Scientist: The target is a GIY-YIG domain-containing protein from Candidatus Woesearchaeota: MSDSSEPSTTARGNASTSAAAGRRAYVLVSYSLSGLPNLTKIQVSRRVNGYRSKKYVKGLVGGVREYTYPGLKDEPDVIHVAESALLLPKNDLATGFMEFLRRKLVTYTSREVWLQ

The starting design is a 94-residue minibinder: GLEELLTKEGILELMMKLMSFRESFMDELEKAQGDPEKLEELVKDAKEDFSDKKSILEEILELIKKTKPVFLDKDDIDDLKQIYDDFEDFEKQN

Predicted complex (target, then binder):
């Protein structure tokens, strides 16, 4: 037996991981914004790409400060494979994104993909 | 009236207009950086507009709370609240 007797007390109940095979489960989500209202397109873009917001700050010389809010594409395990396609880990990120698309009535497809 | 705005299309159009108004104003402020007289003029001229739009948002949010329209999802309501908060923050600073 390999003598790795180190207790893995930092393992946070990795019941949803499949690291045993050396592969990770992802969900490839492809969607279309064609025909949707402009606000819906903005909401989807912000969720995927993030956005910058300018705010007035009284007392700052010149008065405007820009804040950056990251999107799903900026998550370490997410790959932005095309303008309207994301490869997401098979976890709450993928589930949450697909729920968001459904709420916004965005047509999408999904398929599970296994990667190393 | 406000009842016309309680359709999906009306609320989405209002949100687009308010976001566009605020973004345009912030762009104007940014262009005036380095010119304190122009900045002060822009802020002063915009105070009433921000206050009026905040008041409209308050009424819309109260109607949404009372009627709980099914055509608005959580993201729409959160976006409306964020726009309200942005207008309130401007008002509180000025």
């Amino acid at each position: 037996m390999s003598d790795s007797s180190e207790p893995s007390t930092t393992a946070r109940g990795n019941a949803s991981t499949s690291a045993a095979a050396g592969r990770r489960a992802y969900v490839l989500v492809s969607y279309s914004l064609s025909g949707l209202p402009n606000l819906t397109k903005i909401q989807v873009s912000r969720r995927v790409n993030g956005y910058r917001s300018k705010k007035y700050v009284k007392g700052l010389v010149g008065g405007v400060r820009e804040y950056t809010y990251p999107g799903l594409k900026d998550e370490p395990d997410v790959i932005h494979v095309a303008e309207s396609a994301l490869l997401l880990p098979k976890n709450d990120l993928a589930t949450g994104f697909m729920e968001f698309l459904r709420r916004k009535l965005v047509t999408y497809t999904s398929r599970e993909v296994w990667l190393q | 009236g406000l009842e016309e705005l309680l359709t999906k299309e009306g609320i989405l159009e209002l949100m687009m207009k308010l976001m566009s108004f605020r973004e345009s104003f912030m762009d104007e402020l940014e262009k005036a950086q380095g010119d304190p007289e122009k900045l002060e003029e822009l802020v002063k001229d915009a105070k009433e507009d921000f206050s009026d739009k905040k008041s409209i948002l308050e009424e819309i949010l109260e109607l949404i709370k009372k009627t709980k329209p099914v055509f608005l999802d959580k993201d729409d309501i959160d976006d409306l609240k964020q726009i309200y908060d942005d207008f309130e923050d401007f008002e509180k600073q000025n």

How does it sit?

Colleague: Binder helix 1 runs from the target's helical L39 to its K54, K55 and Y56 strand. Helix 2 touches target Y56 and G62. Helix 3 brings aspartates to target Q43, R103 and K104, then ends beside Y56 and K58. All structures and binding outcomes here come from computation, not measurement.

Scientist: The first trial mutates the binder with R22→N+M26→I. R22 hydrogen-bonds to the target's K54 backbone, and M26 lies against K54, K55 and Y56. Gain, loss or no change?

Colleague: A predicted gain, making this the incumbent, the design to beat. N22 only grazes target K54, while I26 contacts K54, K55 and V64. Branched isoleucine may suit that strand surface, though either mutation could be responsible.

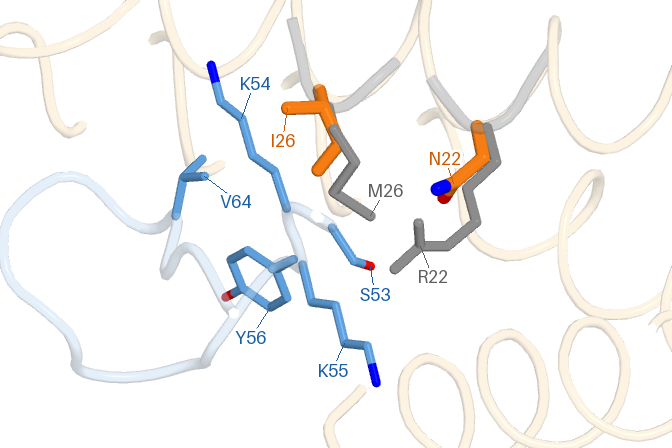
R22→N+M26→I near target K54, K55, Y56 and V64, with old side chains gray, new ones orange and target residues blue. These views use one predicted model apiece and draw its polar contacts as dashes; the description keeps to bonds found in a majority of the models.

Scientist: M15 rests on target L39, while D76 hydrogen-bonds to target Q43 and salt-bridges K104. Which direction does binding move with M15→F+D76→M?

Colleague: Sharply downward, in the prediction. Both new residues touch target L39, but the polar links vanish and binder L12 and M16 lose contacts. Nonpolar packing probably cannot replace the aspartate's charge pairing.

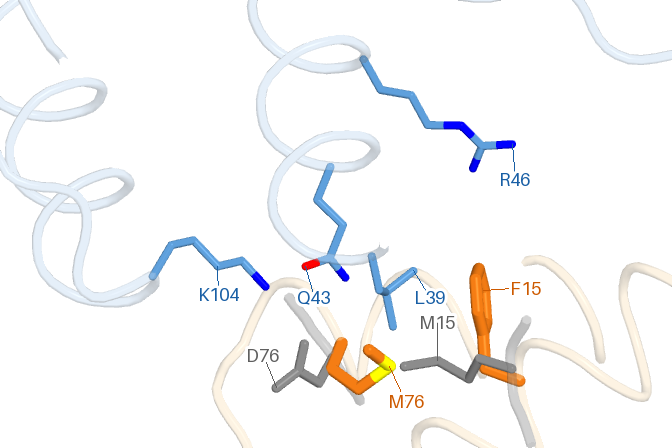
M15→F+D76→M beside target L39, Q43 and K104.

Scientist: D86 salt-bridges target K55, F90 sits against Y56, and N94 brushes Y56 and K58. How does D86→N+F90→Y+N94→D look?

Colleague: Very poor; predicted binding deteriorates badly. Y90 and D94 make hydrogen bonds to the target, but N86 gives up the salt bridge and binder Q93 loses its bonds to K58. The losses apparently dominate.

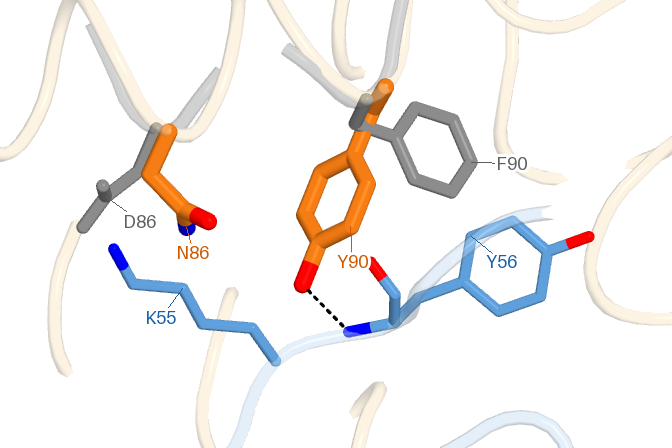
D86→N and F90→Y beside target K55 and Y56.

Scientist: Q82 skims target K55, and F90 meets Y56. Is Q82→R+F90→L expected to increase affinity?

Colleague: No, a decrease is expected. R82 hardly reaches target Y51, and L90 still contacts Y56. Leucine may match that ring less well than phenylalanine, or arginine may be unwelcome near a lysine-rich strand.

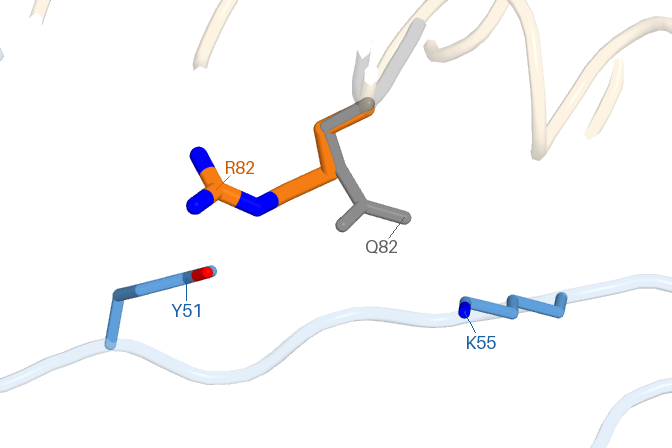
Q82→R near target Y51 and K55.

Scientist: D76 holds target Q43 and K104, and F90 touches Y56. Would swapping the incumbent for D76→A+F90→V improve our hit?

Colleague: No, a major predicted setback. The binder cannot be placed reliably, so there are no new contacts to interpret. Shrinking both side chains plausibly weakens both ends of helix 3.

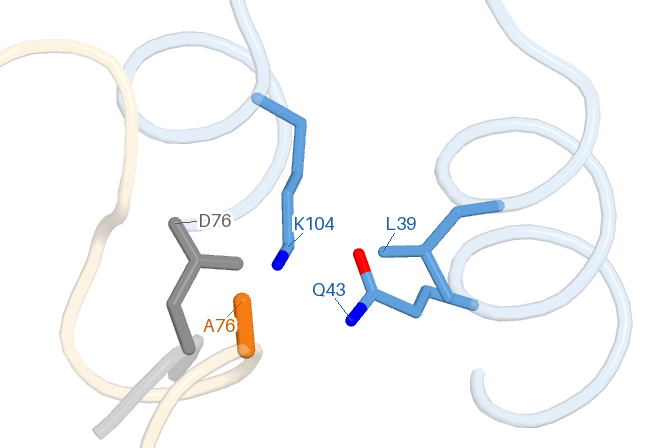
D76→A with target L39, Q43 and K104.

Scientist: L12 lies on target P37 and L39, and N22 grazes K54. Does L12→E+N22→Y outperform the incumbent?

Colleague: Yes, it is predicted to, and it takes over. E12 keeps the same partners. Y22 lies along target K55 and hydrogen-bonds to the Y56 backbone. Binder F25, I26 and Q93 gain packing with Y56, though Q93 loses its bond there. Tyrosine's reach is the likelier cause, but it isn't isolated.

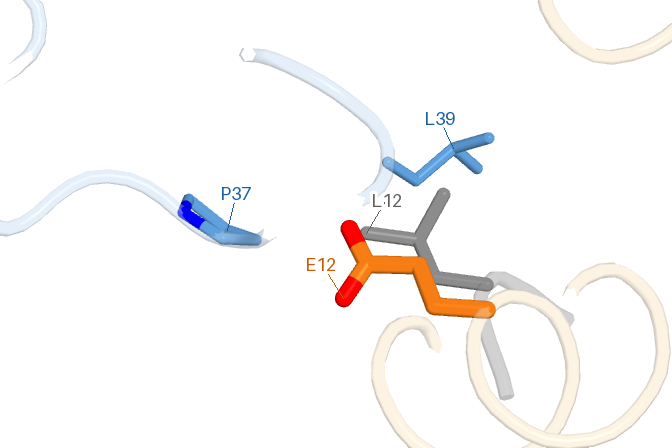
L12→E beside target P37 and L39.

Scientist: M16 contacts target L39 and I42, while D27 now has no stable partner. Gain, loss or no change from M16→L+D27→N?

Colleague: Essentially no predicted change, so the incumbent stays. L16 keeps target L39 without I42, and N27 remains unengaged. The I42 contact seems dispensable.

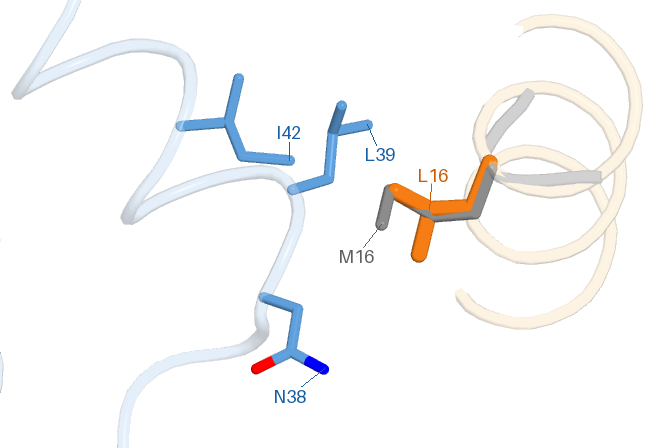
M16→L near target N38, L39 and I42.

Scientist: M19 now just brushes target L39 and R46. D75 rests against target F100 and salt-bridges R103. Which way does binding move with M19→I+D75→K?

Colleague: Steeply downward, as modelled, with no trustworthy placement of the binder. Lysine would face the target's positive R103 and K104, so repulsion is a reasonable suspect.

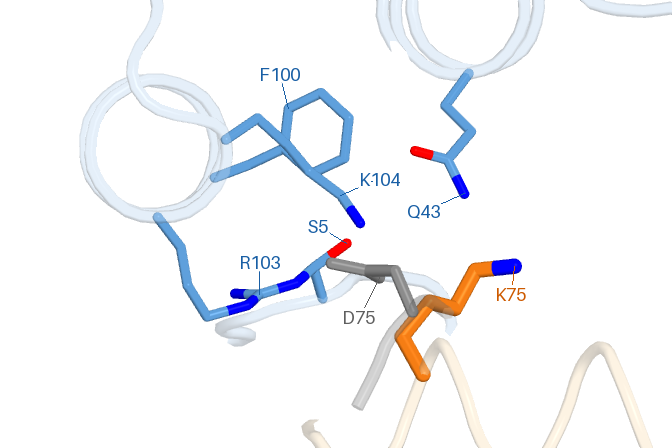
D75→K with target F100, R103 and K104.

Scientist: D75 pairs with target R103, and D86 with K55. How does D75→S+D86→L look?

Colleague: Very poor for predicted binding. S75 hydrogen-bonds to target K104 and L86 leans on K55, but the salt bridges are gone, and binder E12 and M16 lose contacts too. Neutral groups seem weak substitutes against these positive residues.

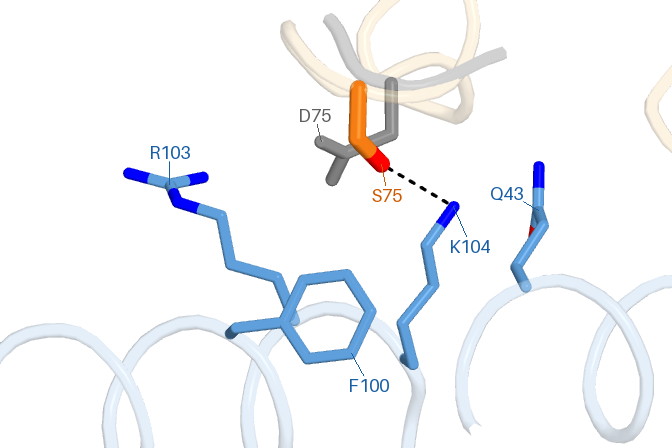
D75→S near target F100, R103 and K104.

Scientist: The binder's own L39 touches target G62, V43 touches Y56, and D76 links Q43 and K104. Should L39→Q+V43→Y+D76→S raise affinity?

Colleague: No, a large decrease is expected. Q39 bonds to the target's G62 backbone, Y43 contacts Y56 and K58, and S76 hydrogen-bonds to both former partners. The missing charge at 76 may matter, though the helix 2 mutations cloud that reading.

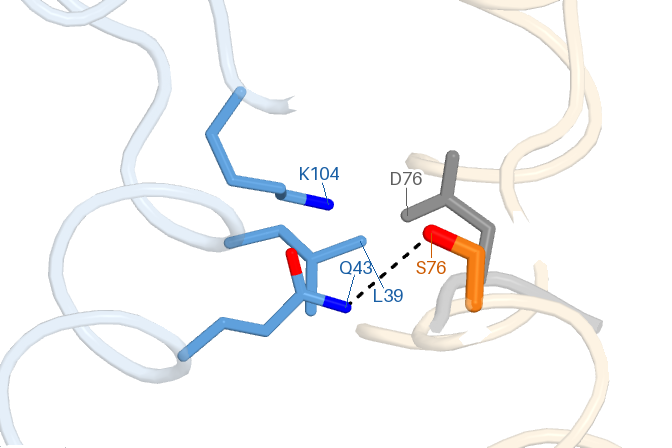
D76→S beside target L39, Q43 and K104.

Scientist: Binder L39 meets target G62. Q93 lies against target Y56 and K58, bonding to K58 through both side chain and backbone. Would L39→V+Q93→M improve our hit?

Colleague: No, a predicted setback. V39 loses steady contact. M93 adds packing on target V57 and keeps the backbone bond, but lacks glutamine's side-chain bond. Either loss could account for it.

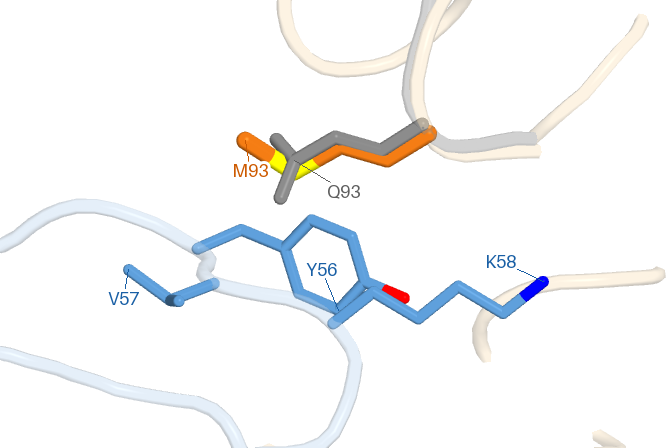
Q93→M beside target Y56, V57 and K58.

Scientist: K74 sits against target R103 despite their like charges, and D75 engages F100 and R103. Does K74→V+D75→N outperform the incumbent?

Colleague: No, it is predicted to underperform badly. Neither new residue holds a contact, and binder D73 loses its bridge to target K104. Asparagine has aspartate's shape without its charge, so that charge probably outweighs any relief from removing the lysine.

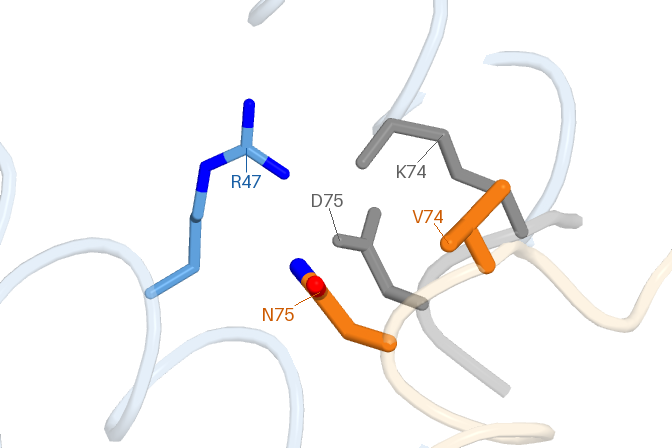
K74→V+D75→N with target R47, the old binder laid onto the new pose.

Scientist: D79 hydrogen-bonds to target Q43, and N94 bonds and packs with Y56. Gain, loss or no change from D79→T+N94→F?

Colleague: About no change in the prediction, and the incumbent stays. T79 preserves the bond, suggesting this position needs no charge. F94 disengages, while binder Y22 shifts its bond to the target's K54 backbone.

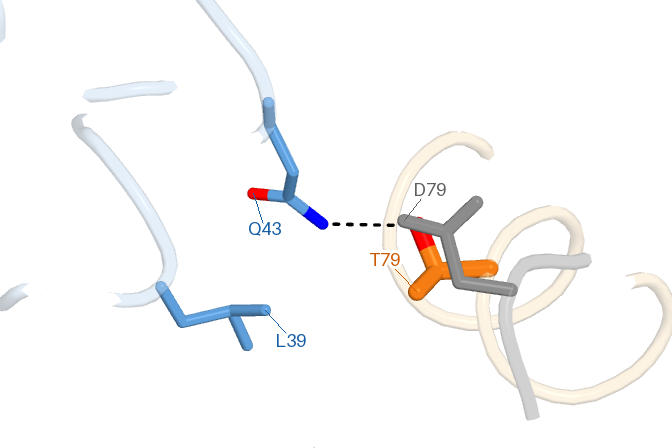
D79→T near target L39 and Q43.

Scientist: Y22 contacts target K55 and bonds to the Y56 backbone. D73 lies against target R103 and salt-bridges K104. Which direction with Y22→F+D73→E?

Colleague: Far downward, by prediction. F22 only skims target K54 and K55, and E73 scarcely reaches R103, with no salt bridge. Both mutations look conservative, yet the hydroxyl, the shorter acid, or both appear to matter.

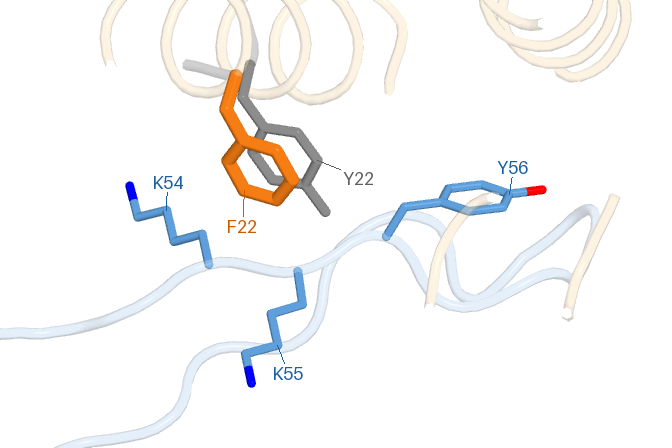
Y22→F beside target K54, K55 and Y56.

Scientist: D76 links target Q43 and K104, and Q93 engages Y56 and K58. How does D76→L+Q93→V look?

Colleague: Very poor; modelled binding falls a long way. L76 makes only glancing contacts. V93 retains packing and its backbone bond with target K58, but loses Y56 and the side-chain bond. Again, nonpolar residues seem ill suited to polar partners.

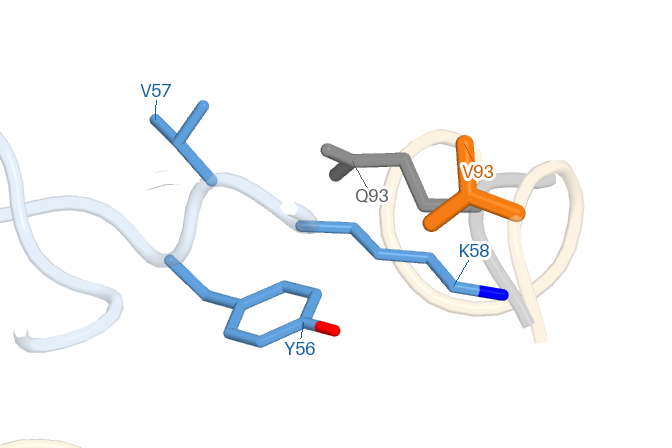
Q93→V beside target Y56, V57 and K58.

Scientist: E12 touches target P37 and L39, M16 touches L39 and I42, and Q82 skims K55. Is E12→P+M16→L+Q82→L expected to increase affinity?

Colleague: Yes, an increase is expected, and this becomes the incumbent. P12 and L16 contact only target L39, and L82 has no steady partner. These contacts don't explain the gain. M16→L appeared in a neutral trial, which tentatively points to the other mutations.

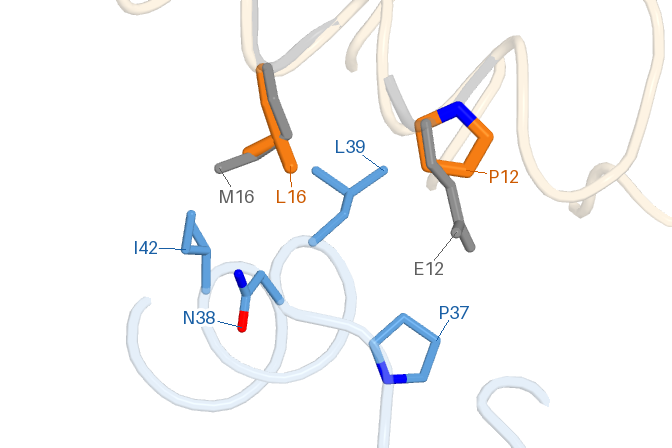
E12→P and M16→L near target P37, L39 and I42.

Scientist: P12 rests on target L39, and L29 on Y56 and V64. Would P12→E+L29→I improve our hit?

Colleague: No, a predicted setback. E12 regains target P37 and I29 adds G63, but binder L39 and N94 lose packing on G62 and Y56, respectively. Proline may be preferable, or isoleucine's branching may disturb the fit.

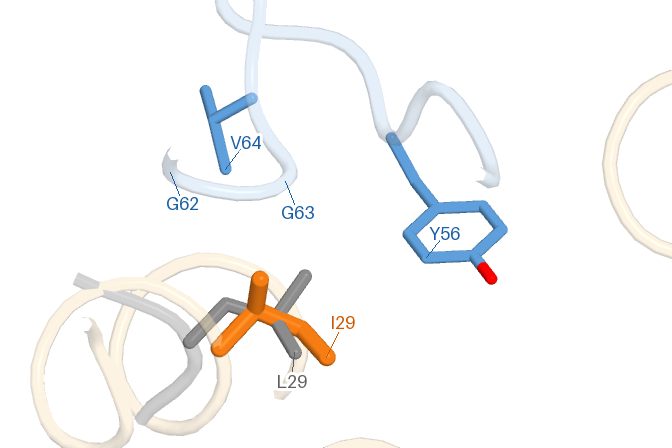
L29→I near target Y56, G62, G63 and V64.

Scientist: Which design is best overall?

Colleague: The one carrying L12→P+M16→L+R22→Y+M26→I+Q82→L. It has a confidently modelled interface and is predicted to bind far better than the start: GLEELLTKEGIPELMLKLMSFYESFIDELEKAQGDPEKLEELVKDAKEDFSDKKSILEEILELIKKTKPVFLDKDDIDDLKLIYDDFEDFEKQN

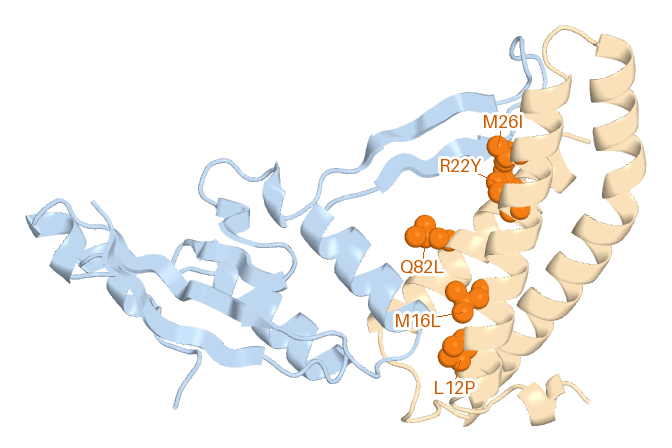
The final complex, with the target pale blue, the binder pale orange and side chains that differ from the start as orange spheres.

Scientist: So what does this target want from a binder?

Colleague: The predictions favor acidic residues facing its positive side chains: binder D73, D75 and D76 against target R103 and K104, and D86 against K55. Around target Y56 and V64, they favor nonpolar packing from binder F25, I26, L29 and F90, with Y22 and Q93 hydrogen-bonding to the target's backbone. Binder P12, M15 and L16 cover target L39, while positions 27, 79 and 94 appear more tolerant.

Mutations always came in combination, so individual roles are inferred. Still, the predictions argue against removing the charge at binder 75 or 76, where every replacement accompanied a large loss, and against replacing F90 or Q93, or trading salt bridges for extra nonpolar contact.